Variants of an antibody Fv against a cytochrome c oxidase subunit

The target is a cytochrome c oxidase subunit from Amniota: MQSVSAAILDTKKRKVPFTAPFDPRFPFTNQTRNCYQNYIDYYRCLKIMKTKGKDMQKCEWYHKVFKSLCPSSWVNQWDEQRKLGTFPGKI

The starting Fv, numbered sequentially along each chain: VH: QVQLVQSGAEVKKPGASVKVSCKAFGYTFTRSFIHWVRQAPGQGLEWVGWIEPKKGKTNYAQKFQGRVTMTRDTSISTAYMELSRLRSDDTAVYYCARDSEVEFGFDIWGQGTMVTVSS VL: DIQMTQSPSSVSASVGDRVTIACRASESIWELLNWYQQRPGKAPQLLIYAADSLESGVPSRFSGSGSGTDFTLTINSLQPEDFATYYCQQLLGTALTFGGGTKLEIK

Computed backbone of the complex, before any changes:
């Protein structure tokens, strides 16, 4: 957790591109599922933090991972589906 | 329909307190946070804090910590903001606003309550 | 607290013009930014949430863009009713701070 936050901040300074760290839920072979799960976890985290009245900074990990792993065209499609109410994932 | 209706304008002297009410209509009061935002004459918007109506949990901007108290009465779907030890620079319109469950935004605002602090 | 800086503080434009208003956050707020419109003497109204999503009933001439620290609100083909002050607001921190506002005056 701490090392991930530091890595995110370092890539924001444009010195080193962010690369998502190893996630044991997705060991080497299914980055599509890794991408999708972090996209969902981001929006679930936002909803949970809002419900608890807490800041959104705890959701930063999921945001950075899916931004790193997901093609922008997939994210754009999923964003549109959420706006239209047709997104298939549970958030 | 869905609306927030605030109490009327107040004129106060420095050192006094003011309590503004915000009554909710047309939605389930306990499902959404109520935020308070103020605006001094000719100035921008300033976030004061929020109250979560179901459990009464609050969060205040640091500037107001110790002077503001937000409460609610769920039986009449009403939120309150009390500001104490008033100063002339507390003169402002005070708005309540609903935090949308879905859109993460302040989608319904009260009409505002002018609070004037003058000696 | 996360500081929000809007520019310009005011702008004059004609009906039919395109106007762009900028908002900058003191640290990354991802896409957790809203835009509000406040007409004189009225309460603010939500225009855009999540940086680029239009609130229900908002005309399509309004659009938002940006992520991280730099955001813009664009109004295409200005109408007389767009005379107002516009505010951005960040939603990442525990204090939900607003920008200083941009007053749009119609020539």

None of these binders has been made or assayed; all structures and binding effects are predictions.

1. Heavy-chain F33->Y with light-chain W30->M is predicted to weaken binding. In the starting design, F33 rests against target G53, while the broad indole of W30 covers target Y42, M56, C59, E60 and H63. A slender methionine probably cannot cover as much, but the variant has no reliable modelled pose, and either mutation could be responsible.

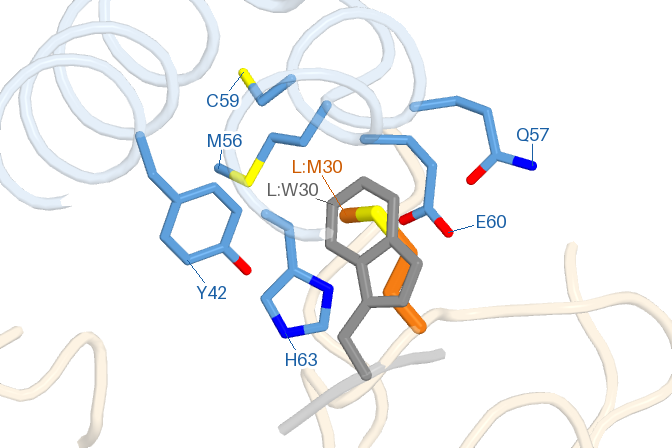
Light-chain W30->M beside target Y42, M56, E60 and H63, with the old side chain gray, the new one orange and target residues blue. Dashes in these pictures mark polar contacts in a single prediction; the text follows the consensus of the predictions, so the two can differ.

2. Heavy-chain F33->M with light-chain T94->Y leaves computed binding about the same. Residue 33 shifts its contact from target G53 to K50, and the tyrosine spans target G53, K54 and D55, where threonine meets only D55. Losses elsewhere, including the salt bridge from light-chain E31 to target K67, may offset this wider reach. The starting design stays.

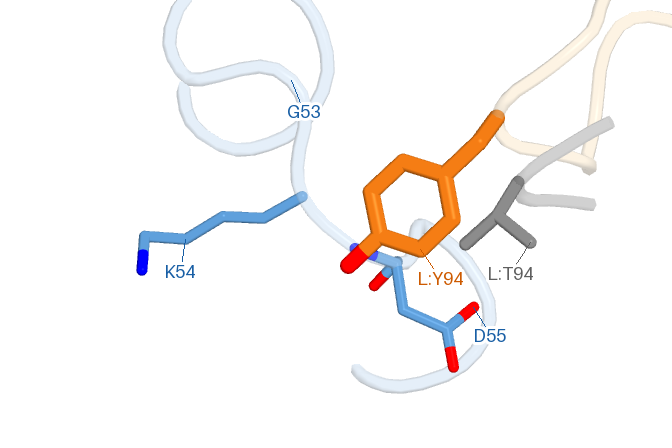
Light-chain T94->Y beside target G53, K54 and D55.

3. Light-chain L91->V makes little difference to predicted binding and is not kept. Both leucine and valine merely graze target M56, which suggests that this side chain contributes little. Light-chain L32 and L92 give up some contact with M56, without evident cost.

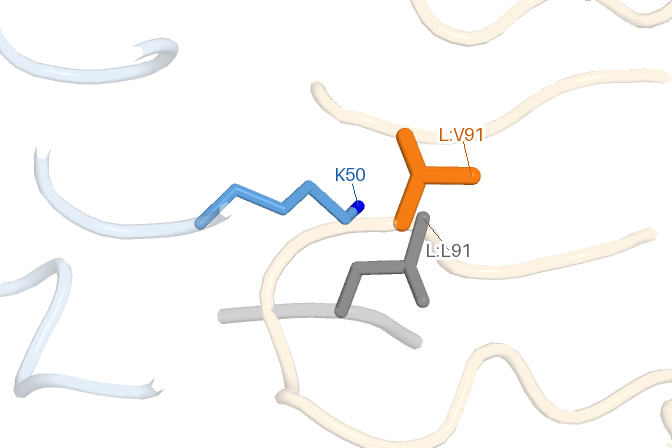
Light-chain L91->V with target K50.

4. Heavy-chain G105->P with light-chain L32->V gives a poorer predicted binder. G105 has no lasting contact with the target, whereas L32 lies against the hydrophobic target residues L46 and M56. Proline could restrict the CDR-H3 backbone and valine could fall short of that patch, but the modelled pose is too uncertain to tell.

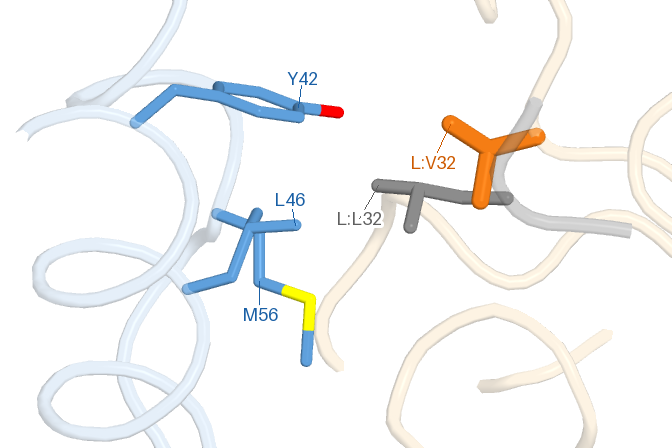
Light-chain L32->V beside target Y42, L46 and M56.

5. With heavy-chain F104->P and light-chain L92->Y, computed binding goes down sharply. The F104 ring sits among target L46, K50 and M56, while L92 touches target M56 and Q57 and forms a backbone hydrogen bond to M56. No dependable pose emerges. Loss of the ring, a constrained loop and crowding by tyrosine are all plausible causes.

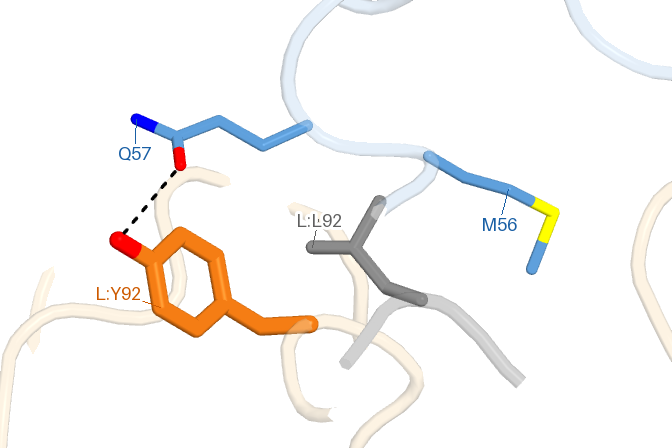
Light-chain L92->Y beside target M56 and Q57.

6. Light-chain L32->V alone is strongly disfavored by the calculation, and its placement on the target is uncertain. Valine is shorter than leucine and branches nearer the backbone, so contact with target L46 and M56 seems to need reach as well as hydrophobicity. This mutation is enough to account for the decline in variant 4.

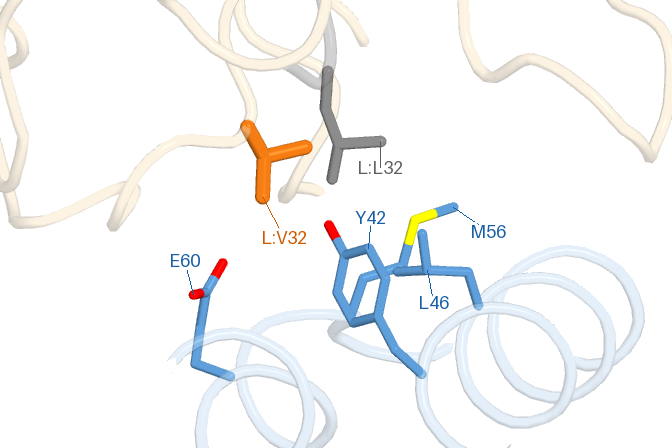
Light-chain L32->V beside target Y42, L46, M56 and E60.

7. Light-chain W30->F is predicted to weaken binding. Phenylalanine remains aromatic but offers less surface to the target patch around Y42, M56 and H63. The size of the indole therefore appears to matter, although the new contacts cannot be assigned reliably.

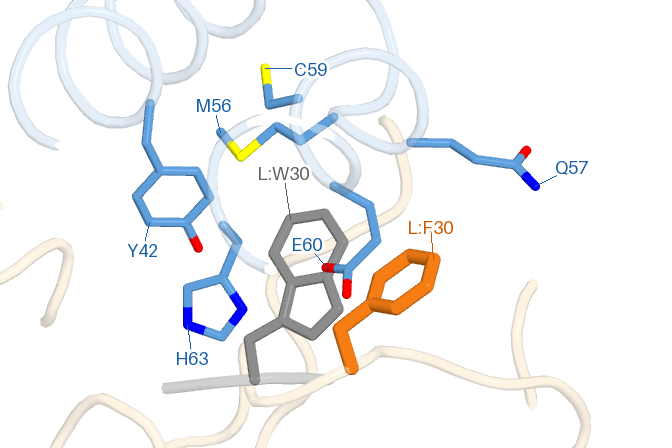
Light-chain W30->F beside target Y42, M56, E60 and H63.

8. Heavy-chain E103->R with light-chain D52->T is predicted to strengthen binding, and this variant replaces the start as the best design so far. E103 has no steady partner, and the arginine only brushes target K50. Threonine gives up the salt bridge from D52 to target K83. These contacts do not explain the gain, and neither mutation can be credited alone.

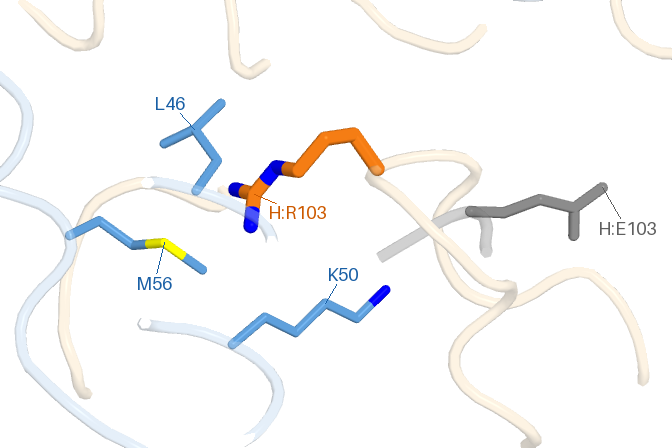
Heavy-chain E103->R with target L46, K50 and M56.

9. Heavy-chain D99->N is a far poorer predicted binder than variant 8. The aspartate, in CDR-H3, forms a salt bridge with target K50; with asparagine, the model finds no convincing pose. Because the amide has nearly the same size and shape, the missing negative charge is the likely cause.

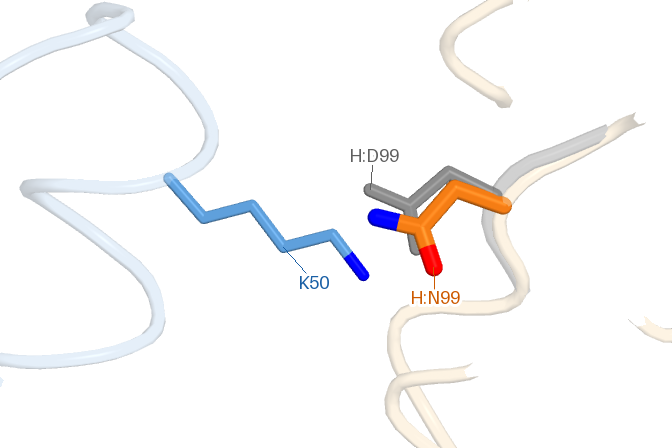
Heavy-chain D99->N beside target K50, laid onto the earlier design's pose.

10. Pairing heavy-chain F33->Y with light-chain L92->Y sends computed binding steeply down. In the best design so far, F33 meets target K50, T51 and G53, and L92 meets target M56 and Q57. Either site may lack room for a larger, more polar side chain, though the pose is too doubtful to confirm this.

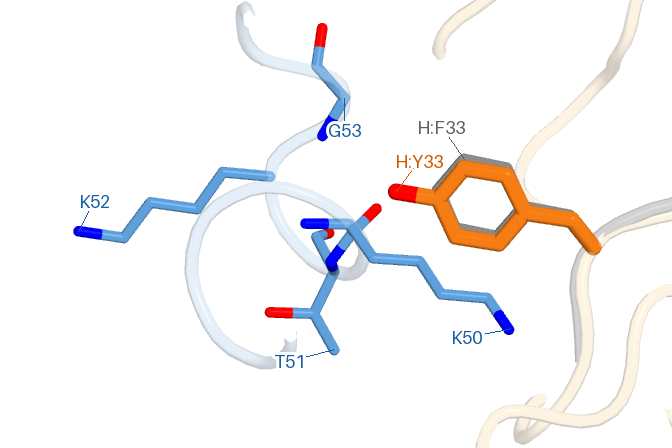
Heavy-chain F33->Y beside target K50, T51, K52 and G53, laid onto the earlier design's pose.

11. The calculation strongly disfavors heavy-chain F33->L combined with light-chain E31->P. Leucine removes the aromatic ring beside target K50 and T51. Proline cannot reproduce the hydrogen bonds from E31 to target Y42 and H63, and may distort CDR-L1 between W30 and L32. The new arrangement is unresolved.

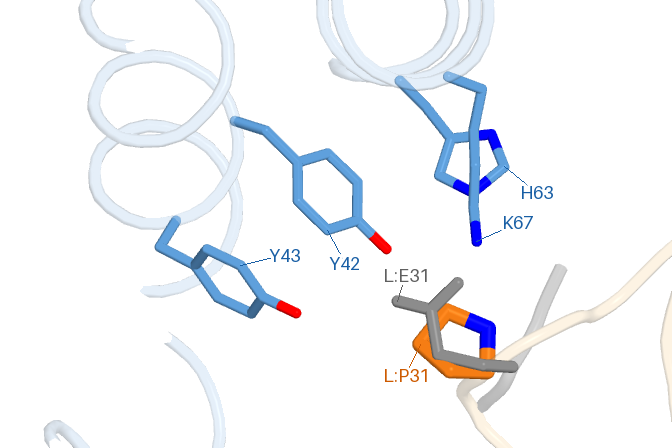
Light-chain E31->P with target Y42, H63 and K67, laid onto the earlier design's pose.

12. Heavy-chain D99->K and light-chain E31->R together are predicted to weaken binding greatly, leaving no trustworthy pose. The acidic partner of target K50 becomes a like charge, and the partner of target Y42 and H63 turns positive near target K67. Repulsion is a reasonable inference, although variant 9 suggests that losing the D99 charge could suffice.

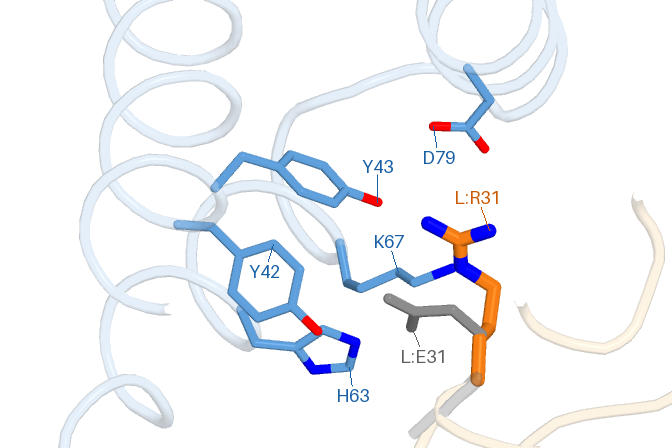
Light-chain E31->R with target Y42, H63 and K67, laid onto the earlier design's pose.

13. Heavy-chain K57->L with light-chain L92->Q yields a much poorer predicted binder. K57 hydrogen-bonds to the backbone of target K52, which a leucine side chain cannot do. Glutamine brings a polar amide to where L92 rests on target M56 and Q57. Either mismatch could matter, and the resulting contacts are uncertain.

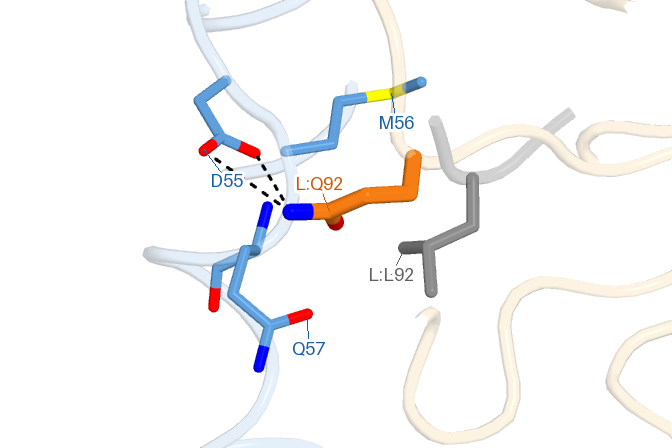
Light-chain L92->Q beside target D55, M56 and Q57.

14. With heavy-chain R103->D and light-chain L96->W, computed binding goes up markedly, and both mutations are carried forward. L96 makes no steady target contact, but tryptophan reaches target K50, whose long aliphatic stem suits an aromatic face. Residue 103 trades a glancing contact with target K50 for one with K83, and an acid may better suit these lysines. Heavy-chain V102 gains packing and a backbone hydrogen bond with target R82, while heavy-chain S100 loses its bond to target K50. The gain cannot be divided between the mutations.

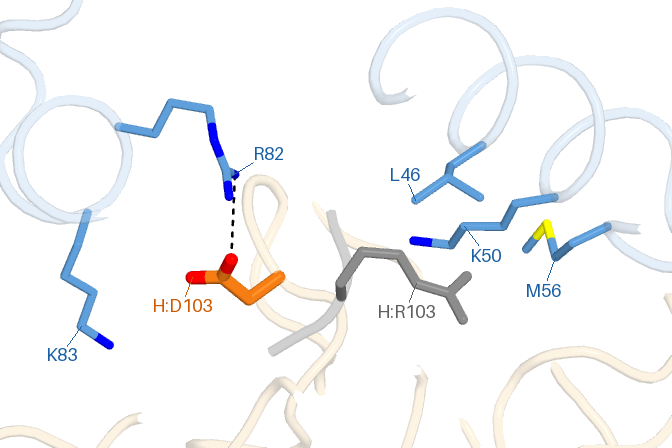
Heavy-chain R103->D with target K50, R82 and K83.

15. Heavy-chain F33->Y and D103->S are heavily disfavored by the calculation relative to variant 14. Tyrosine keeps the contact with target K50, serine loses the slight touch on target K83, and the hydrogen bond from heavy-chain V102 to target R82 disappears. A loosened CDR-H3 is possible, but every variant carrying F33->Y fares poorly, so the serine may not be responsible.

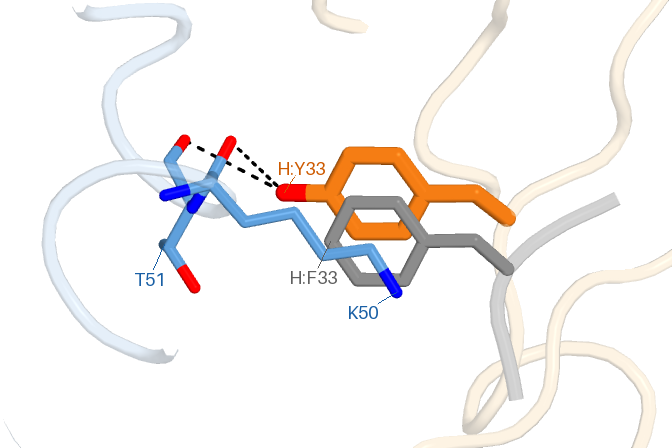
Heavy-chain F33->Y beside target K50 and T51.

16. Light-chain S53->K is favored by the calculation over variant 14 and is kept. The short serine in CDR-L2 has no stable target contact, whereas lysine hydrogen-bonds to target N76 and lies against target D79, forming a salt bridge. Its length and charge probably account for the gain by extending the interface along this target helix.

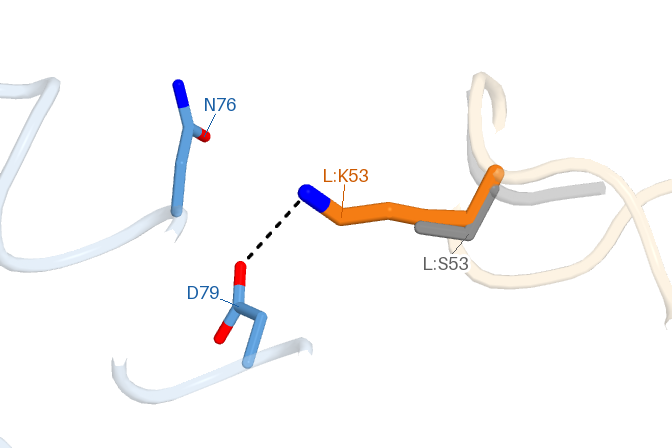
Light-chain S53->K beside target N76 and D79.

Variant 16 is the best overall, a far better predicted binder than the start, with a confidently modelled interface. It carries heavy-chain E103->D (by way of arginine) and light-chain D52->T, S53->K and L96->W: VH: QVQLVQSGAEVKKPGASVKVSCKAFGYTFTRSFIHWVRQAPGQGLEWVGWIEPKKGKTNYAQKFQGRVTMTRDTSISTAYMELSRLRSDDTAVYYCARDSEVDFGFDIWGQGTMVTVSS VL: DIQMTQSPSSVSASVGDRVTIACRASESIWELLNWYQQRPGKAPQLLIYAATKLESGVPSRFSGSGSGTDFTLTINSLQPEDFATYYCQQLLGTAWTFGGGTKLEIK

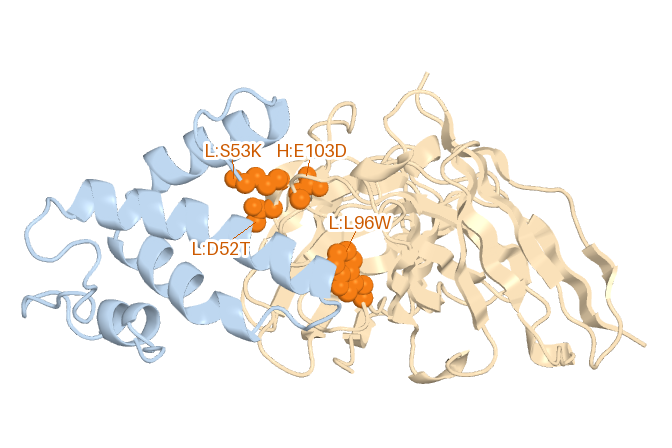
The final complex, with the target pale blue, the binder pale orange and side chains that differ from the start as orange spheres.

Against this target, the predictions favor large hydrophobic side chains flanked by matched charges. The target surface around Y42, L46, M56 and H63 is best served by tryptophan at light-chain 30 and leucine at light-chain 32, with heavy-chain F104 and light-chain L92 completing the packing and light-chain E31 hydrogen-bonding to target H63. Target K50 calls for an acid at heavy-chain 99 and, in the best design, is surrounded by the rings of heavy-chain F33 and F104 and light-chain W96. Farther along the target, D79 pairs with lysine at light-chain 53, R82 with the backbone of heavy-chain V102, and K83 with the acids heavy-chain D103 and light-chain E55.

The clearest things to avoid are shrinking light-chain W30 or L32 and removing the charge of heavy-chain D99. The predictions also disfavor tyrosine at heavy-chain 33, proline at heavy-chain 104, and the replacements tried for light-chain E31 and L92, although that evidence comes only from paired mutations.